Interviewer: The target is a DUF4174 domain-containing protein from Bacteroidota: MNYLKKILFALPLFGALLGSAQDLSKHKWENRLILLITDDENNSTFKSQIVEFRKDLTGLNERKLIIYQVMPGEYKTGLNGETKIKSSRLYKDYKKSDAGFEVVLLGLDGGVKLQQNELLSLEKLYATIDAMPMRRREIERK

The starting nanobody, numbered sequentially, is: DVQLQESGGGLVQAGGSLRLSCAASGSTSRVNIMGWWRQAPGKEREFVARINNGVSTKLADSVKGRFTISIDSAENTLALQMNRLKPEDTAVYYCFAEGVLEYWGQGTQVTVSS

The two are predicted to dock like this:
Amino acid sequence: MNYLKKILFALPLFGALLGSAQDLSKHKWENRLILLITDDENNSTFKSQIVEFRKDLTGLNERKLIIYQVMPGEYKTGLNGETKIKSSRLYKDYKKSDAGFEVVLLGLDGGVKLQQNELLSLEKLYATIDAMPMRRREIERK
Amino acid sequence: DVQLQESGGGLVQAGGSLRLSCAASGSTSRVNIMGWWRQAPGKEREFVARINNGVSTKLADSVKGRFTISIDSAENTLALQMNRLKPEDTAVYYCFAEGVLEYWGQGTQVTVSS
Repeated sequence: MNYLKKILFALPLFGALLGSAQDLSKHKWENRLILLITDDENNSTFKSQIVEFRKDLTGLNERKLIIYQVMPGEYKTGLNGETKIKSSRLYKDYKKSDAGFEVVLLGLDGGVKLQQNELLSLEKLYATIDAMPMRRREIERK
Repeated sequence: DVQLQESGGGLVQAGGSLRLSCAASGSTSRVNIMGWWRQAPGKEREFVARINNGVSTKLADSVKGRFTISIDSAENTLALQMNRLKPEDTAVYYCFAEGVLEYWGQGTQVTVSS
């Protein structure tokens, strides 16, 4: 309630970035992406996935992750679902199963590196990302 | 969490300059992208500029050569230097920060008079 009023006060009037804002190419070679694809925001695995990722926001951000919550007719940006964009393109492009939930990891090159219907643990996510050559280069530069 | 507060907006004559600031508080090491969007009355919100990981910058074509984006990490502030302002730059300018979570400021009005 109060968060929504604060967000709406600060939120641009729109919705107006509908369709054109879903071009994921802007993230190529900048960020890794996670798509949380759910048919219903009340899906229990989807909600558990949000909880799992909130356990270590720092580790997710260190790996340059950007999160999209993807539904059949819209997507939301961030693990907090801050901005909603009406579009079915991400769902159509990435949903592969009839399950009510899927999680997709896109690498820096924009390629799918992992896609599954069950909860993706932080351990498995980090093991997958940390094995990537570009991730090792990031670690060495720190 | 991260909280964003814009400042530096105001009224300026065409050809003038303004410097917008966005103060970030909270866990700012938890964001990868910071930047600016703007919205003119009756128009769609549009991208202005972003800086990724403190080093990789991108500006909208309409502002290239006139606007510069930077971060002062000692002050946890994002800046947008706007030079050679035109009436078409008139808009509410929003700071945003993006990582695993997405954050927006409340906006600051920039008005460029002819």

Designer: All structures and outcomes here come from computation, and real binding may differ.

Interviewer: I'm worried N32S with G99L might wreck binding. Should I be?

Designer: Yes, binding is predicted to worsen. In CDR1, Asn32 hydrogen-bonds to the target's Asn61, whereas serine reaches its Asn31 instead. In CDR3, leucine replaces tiny Gly99 and rests against Asn61. The binder shifts, and its Asn52 loses hydrogen bonds to the target's Glu30 and Asn31. The starting design remains the template.

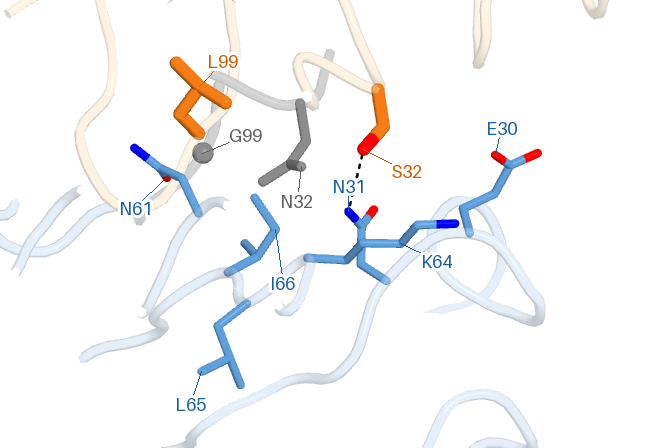
N32S and G99L near target Asn31 and Asn61, with old side chains gray, new ones orange and target residues blue. Here and below, any dashes link polar atoms that lie close in one sampled model; the text goes by what most predictions agree on, which may be fewer bonds.

Interviewer: Does G54R with E102G weaken the interaction?

Designer: No, the modelled interaction tightens. Position 54 in CDR2 makes no steady contact either way. In CDR3, Gly102 gives up glutamate's hydrogen bonds to the target's Thr77 and Thr83 but keeps the backbone bond to Asn80. Losing that side chain may let the binder settle closer, since its Ile33, Trp37 and Glu44 now meet the target's Ile66, Ile85 and Lys86, respectively. This becomes the template.

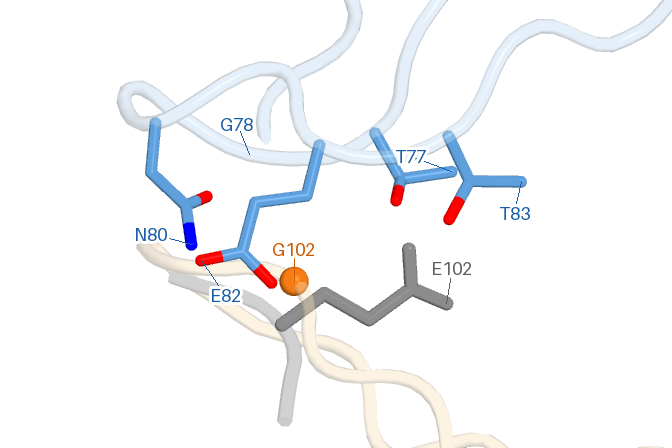
E102G beside target Thr77, Asn80 and Thr83.

Interviewer: Which way do E98H and L101Y together shift affinity?

Designer: Downward; predicted affinity drops. In CDR3, His98 trades glutamate's hydrogen bond with the target's Tyr68 for one with the Ile67 backbone. Tyr101 keeps leucine's contacts with the target's Leu79 and Asn80 and adds Leu57. Broader contact doesn't explain the drop, though losing the acid might.

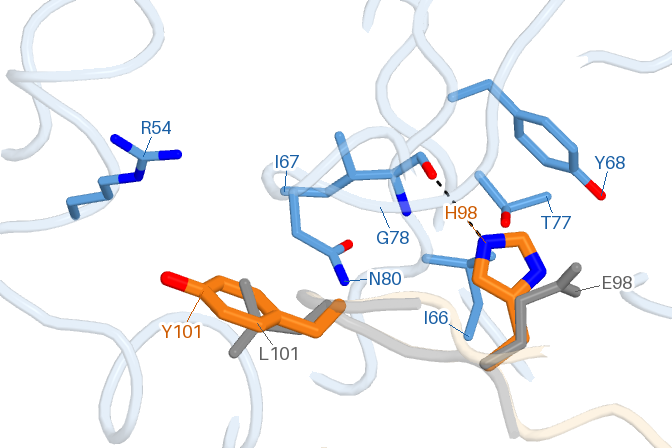
E98H and L101Y near target Ile67, Tyr68 and Asn80.

Interviewer: Is the mutant with R50G, S56N, K58Q and V100F an improvement over the template?

Designer: No, it's predicted to be a big step backward. The CDR2 edits remove hydrogen bonds from Arg50 and Ser56 to the target's Lys26 and Glu30, and the binder docks differently, with Asn56 and Gln58 against the target's Trp29. In CDR3, Val100 nestles among the target's Leu60, Asn61 and Leu79, while phenylalanine ends up elsewhere, perhaps too bulky for that spot.

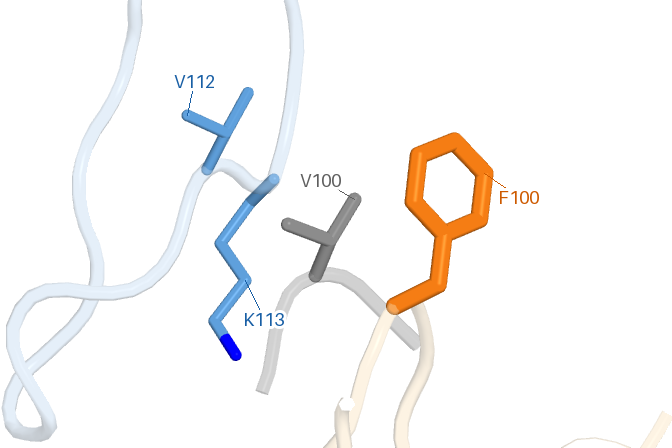
V100F near target Val112 and Lys113, with the old binder laid onto the new pose.

Interviewer: Is binding diminished with I33V and G99A?

Designer: Yes, greatly, in the prediction, and no reliable complex emerges. Ile33 in CDR1 leans on the target's Ile66, and Gly99 pairs backbone to backbone with its Ile67. Valine has less reach, and even alanine's methyl could crowd such a close pairing.

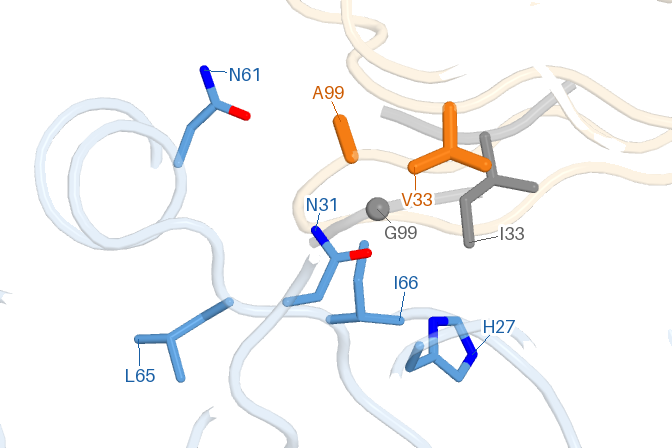
G99A and I33V near target Leu65 and Ile66.

Interviewer: What would you expect from R30E, E98S, G102N and Y103H?

Designer: Expect much weaker binding. Glu30 in CDR1 settles against the target's Leu57, which arginine only grazes. In CDR3, Ser98 loses the hold on the target's Tyr68, Asn102 adds a hydrogen bond to Thr77, and position 103 stays peripheral. The binder's Ile33, Trp37 and Glu44 lose their contacts, which may outweigh the new bonds.

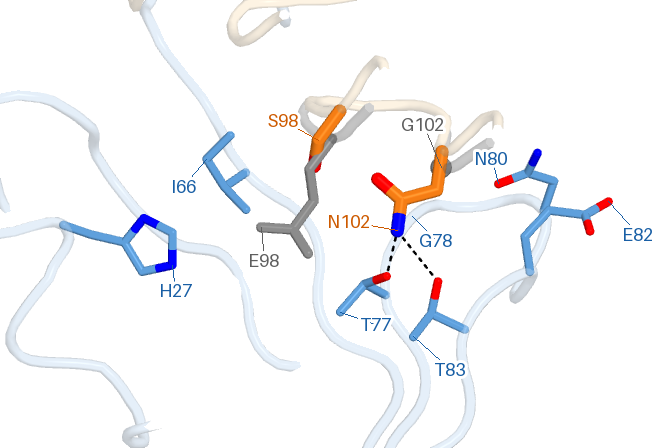
G102N and E98S near target Ile66, Thr77 and Asn80.

Interviewer: Should I worry about N32M, S56N, E98N and Y103K?

Designer: Yes, binding is predicted to worsen sharply, with no dependable placement. The template's Asn32 and Tyr103 only brush the target, but Ser56 and Glu98 hydrogen-bond to its Glu30 and Tyr68. Disturbing those bonds is a plausible cause.

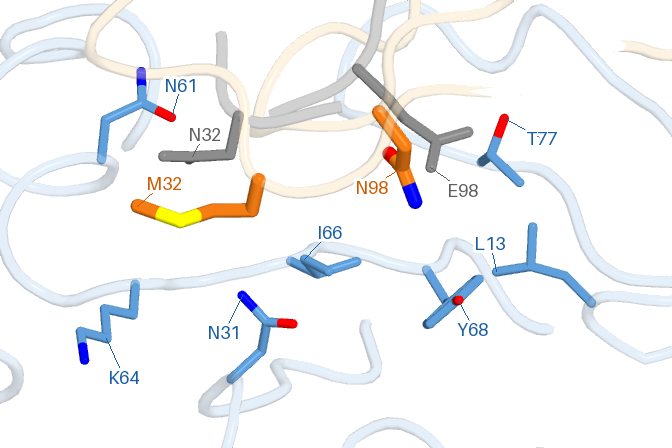
E98N and N32M near target Asn61, Ile66 and Tyr68.

Interviewer: Do V100G and G102S weaken the interaction?

Designer: Yes, considerably, by the computation. Gly100 keeps the backbone bond to the target's Leu79 but loses valine's packing against Leu60, Asn61 and Leu79. Ser102 gains a hydrogen bond to the target's Thr77, while the binder's Glu98 and Gly99 let go of Tyr68 and Ile67. A small polar gain seems a poor exchange for hydrophobic packing.

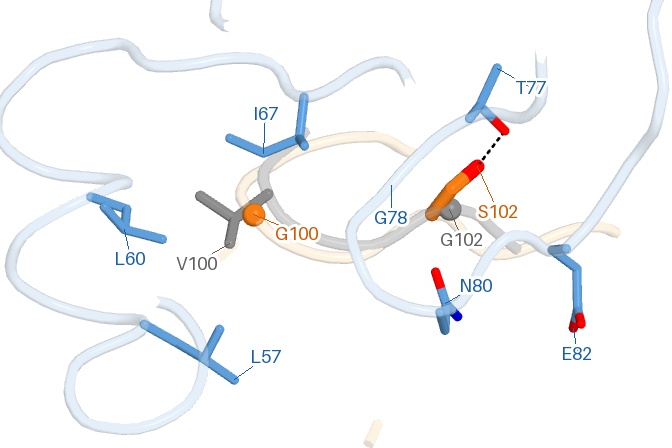
V100G and G102S near target Leu60, Ile67 and Thr77.

Interviewer: Where does affinity go with I33A, E98Q, L101D and G102E?

Designer: Steeply downward, the prediction says, without a trustworthy pose. Ala33 shortens the side chain touching the target's Ile66, and Gln98 removes the charge beside its Tyr68. Acids at 101 and 102 would sit by the target's Leu79 and Asn80, where burying charge is probably costly.

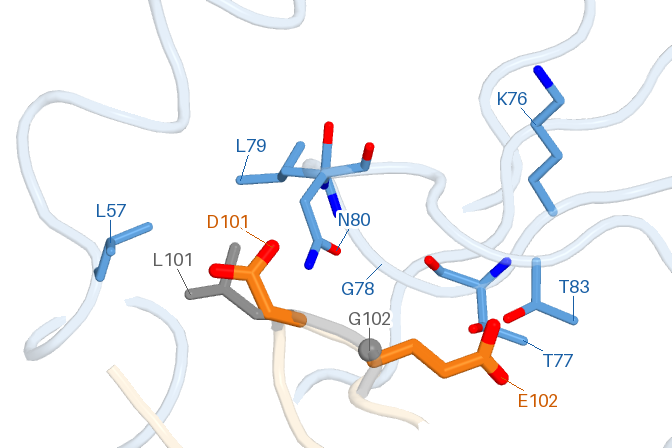
L101D and G102E near target Leu79 and Asn80, with the mutant laid onto the template's pose.

Interviewer: Do G99S and Y103H improve on the template?

Designer: No, they're a large predicted setback, and the binder finds no convincing position. Tyr103 only skims the target's Asn80 and Glu82, so I suspect serine more, as it could obstruct Gly99's backbone pairing with the target's Ile67.

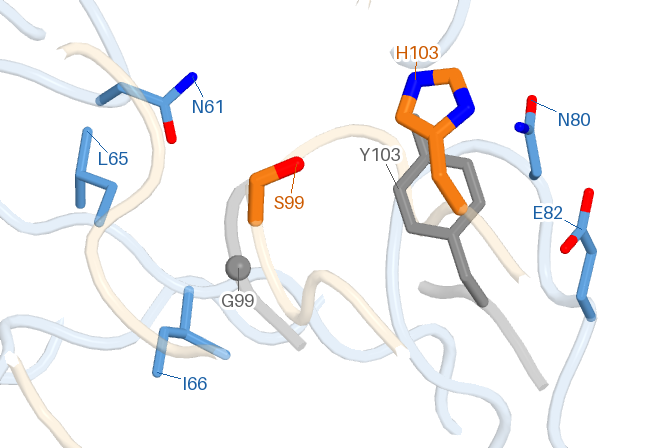
G99S and Y103H near target Leu65, Ile66, Asn80 and Glu82.

Interviewer: Does binding diminish with I33S and E98L?

Designer: Yes, it's expected to fall a long way. Ser33 loses the target's Ile66. Leu98 takes up contact there but cannot hydrogen-bond to Tyr68 as glutamate does. CDR3's backbone bonds to the target's Ile67 and Asn80 also vanish, suggesting the loop is unseated.

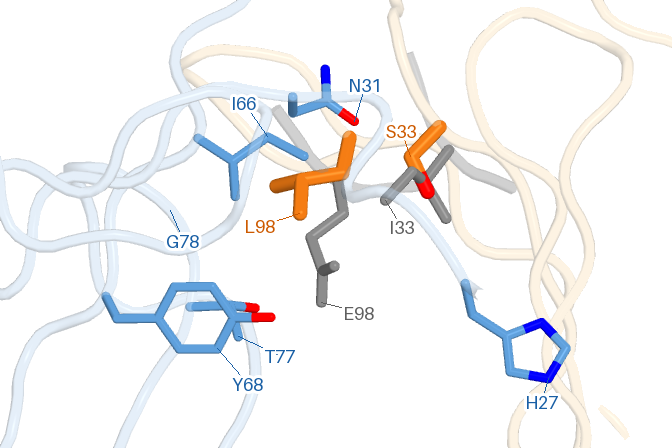
E98L and I33S near target Ile66 and Tyr68.

Interviewer: What would you expect from V31I and N32W?

Designer: Expect stronger binding, probably. Both lie in CDR1, where position 31 has no lasting contact before or after. Asn32 only grazes the surface, but tryptophan spreads across the target's Asn31, Asn61, Lys64 and Ile66 and hydrogen-bonds to Asn61. Its broad ring likely fills space that asparagine leaves open. This is now the template.

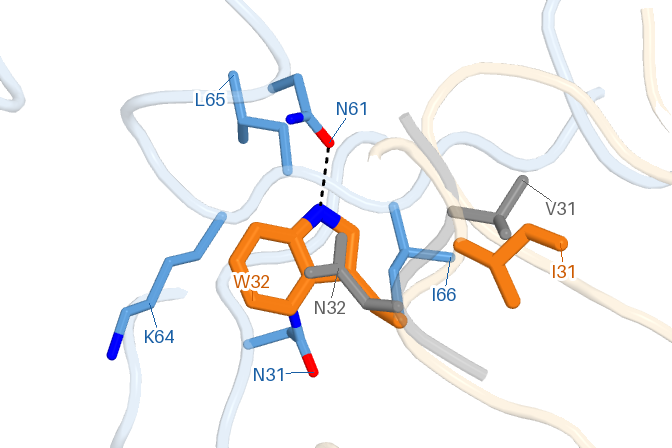
N32W and V31I near target Asn31, Asn61, Lys64 and Ile66.

Interviewer: I'm worried about L101E with G102I. Should I be?

Designer: Yes, predicted binding is far worse, and no reliable pose forms. Glutamate puts a charge where leucine covers the target's Leu79 and Asn80. Branched isoleucine may also hinder the backbone bond from position 102 to Asn80.

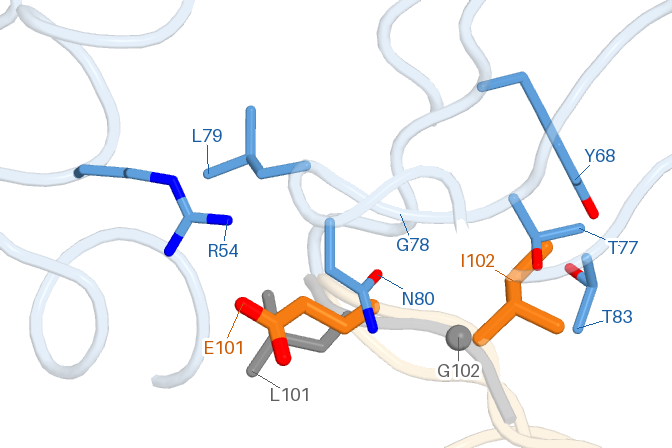
L101E and G102I near target Leu79 and Asn80, with the mutant overlaid on the template's pose.

Interviewer: Do G99A and L101Q weaken the interaction?

Designer: Yes, severely in the model, which cannot place the binder with confidence. Alanine again adds bulk where the backbone meets the target's Ile67, and glutamine, though uncharged, is a more polar partner for its Leu79. Either could be responsible.

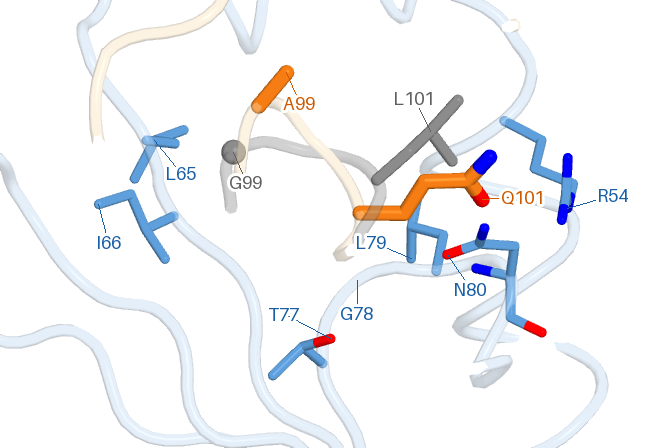
L101Q and G99A near target Ile66 and Leu79, with the mutant superposed on the template's pose.

Interviewer: Which direction does affinity take with N52S and V100M?

Designer: Far downward, as predicted, with no credible docking. Asn52 in CDR2 rests on the target's Glu30, which serine may not reach. Methionine is hydrophobic like Val100, but its longer chain may fit poorly between the target's Leu60 and Leu79.

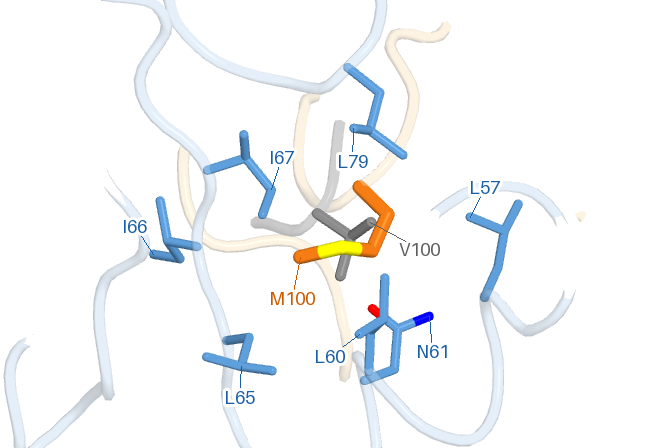
V100M near target Leu60, Asn61 and Leu79.

Interviewer: Are R30G, R50Q, V55R and S56T together an improvement?

Designer: Yes, a predicted improvement. Gly30 sheds arginine's contacts with the target's Leu57, Thr58 and Asn61. In CDR2, Gln50 hydrogen-bonds to the target's Lys26, where arginine has no steady contact and might be repelled. Arg55 and Thr56 make no lasting contact. The binder's Trp32 leaves Asn61, but Arg54 forms a salt bridge with the target's Glu30, and Val100 adds a backbone bond to Leu65. No single edit can take the credit, and all carry into the template.

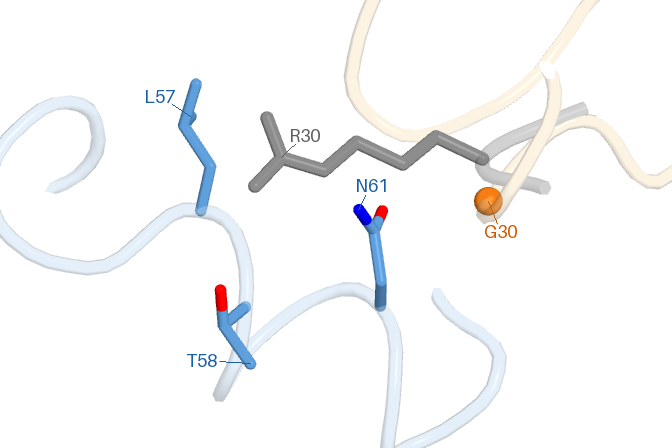
R30G near target Leu57, Thr58 and Asn61.

Interviewer: Is binding diminished with G30T and G102V?

Designer: Yes, predicted binding is greatly diminished. Thr30 presses on the target's Asn61, which glycine only skims, and Val102 adds contact with Thr77 and Glu82 while keeping the Asn80 bond. Yet the binder's Ile33, Glu44 and Arg45 lose their contacts, so the added bulk may prop the surfaces apart.

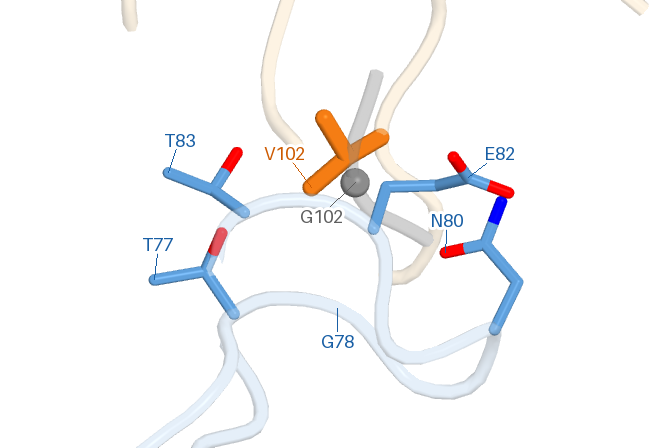
G102V beside target Thr77, Asn80 and Glu82.

Interviewer: Which design comes out best overall?

Designer: The one carrying R30G, V31I, N32W, R50Q, G54R, V55R, S56T and E102G. It is predicted to bind far better than the start, with a confidently modelled interface.

Its sequence is: DVQLQESGGGLVQAGGSLRLSCAASGSTSGIWIMGWWRQAPGKEREFVAQINNRRTTKLADSVKGRFTISIDSAENTLALQMNRLKPEDTAVYYCFAEGVLGYWGQGTQVTVSS

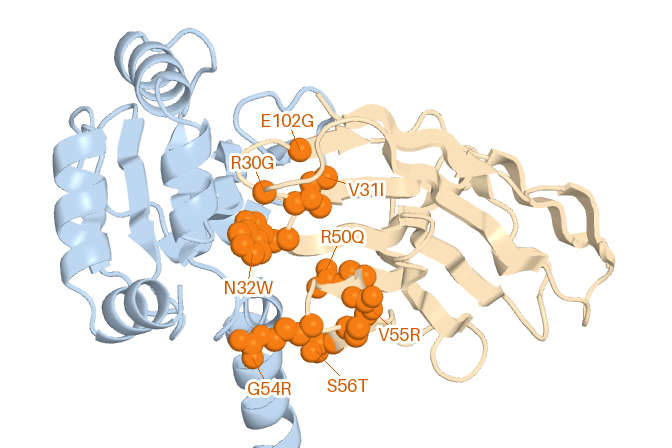
The final complex, with the target pale blue, the binder pale orange and side chains that differ from the start as orange spheres.

Interviewer: What does this target want from a binder?

Designer: The predictions favor a CDR3 whose backbone lies close against the target, bonding to its Leu65, Ile67, Leu79 and Asn80. That goes with glycine at binder positions 99 and 102, compact hydrophobic Val100 and nonpolar Leu101. Glu98 supplies an acid for the target's Lys26 and Tyr68.

Around that loop, they favor a broad aromatic at 32 and isoleucine at 33 over the target's Ile66, neutral polar Gln50 by its Lys26, and positive Arg54 by its Glu30. The framework's Trp37, Arg45 and Trp104 cover the target's Ile85, and Glu44 meets its Lys86.

They disfavor side chains at 99 or 102, resizing Val100, polar replacements at 101, shrinking Ile33 and losing the acid at 98. Since every mutant combines edits, these preferences are inferred from patterns across mutants.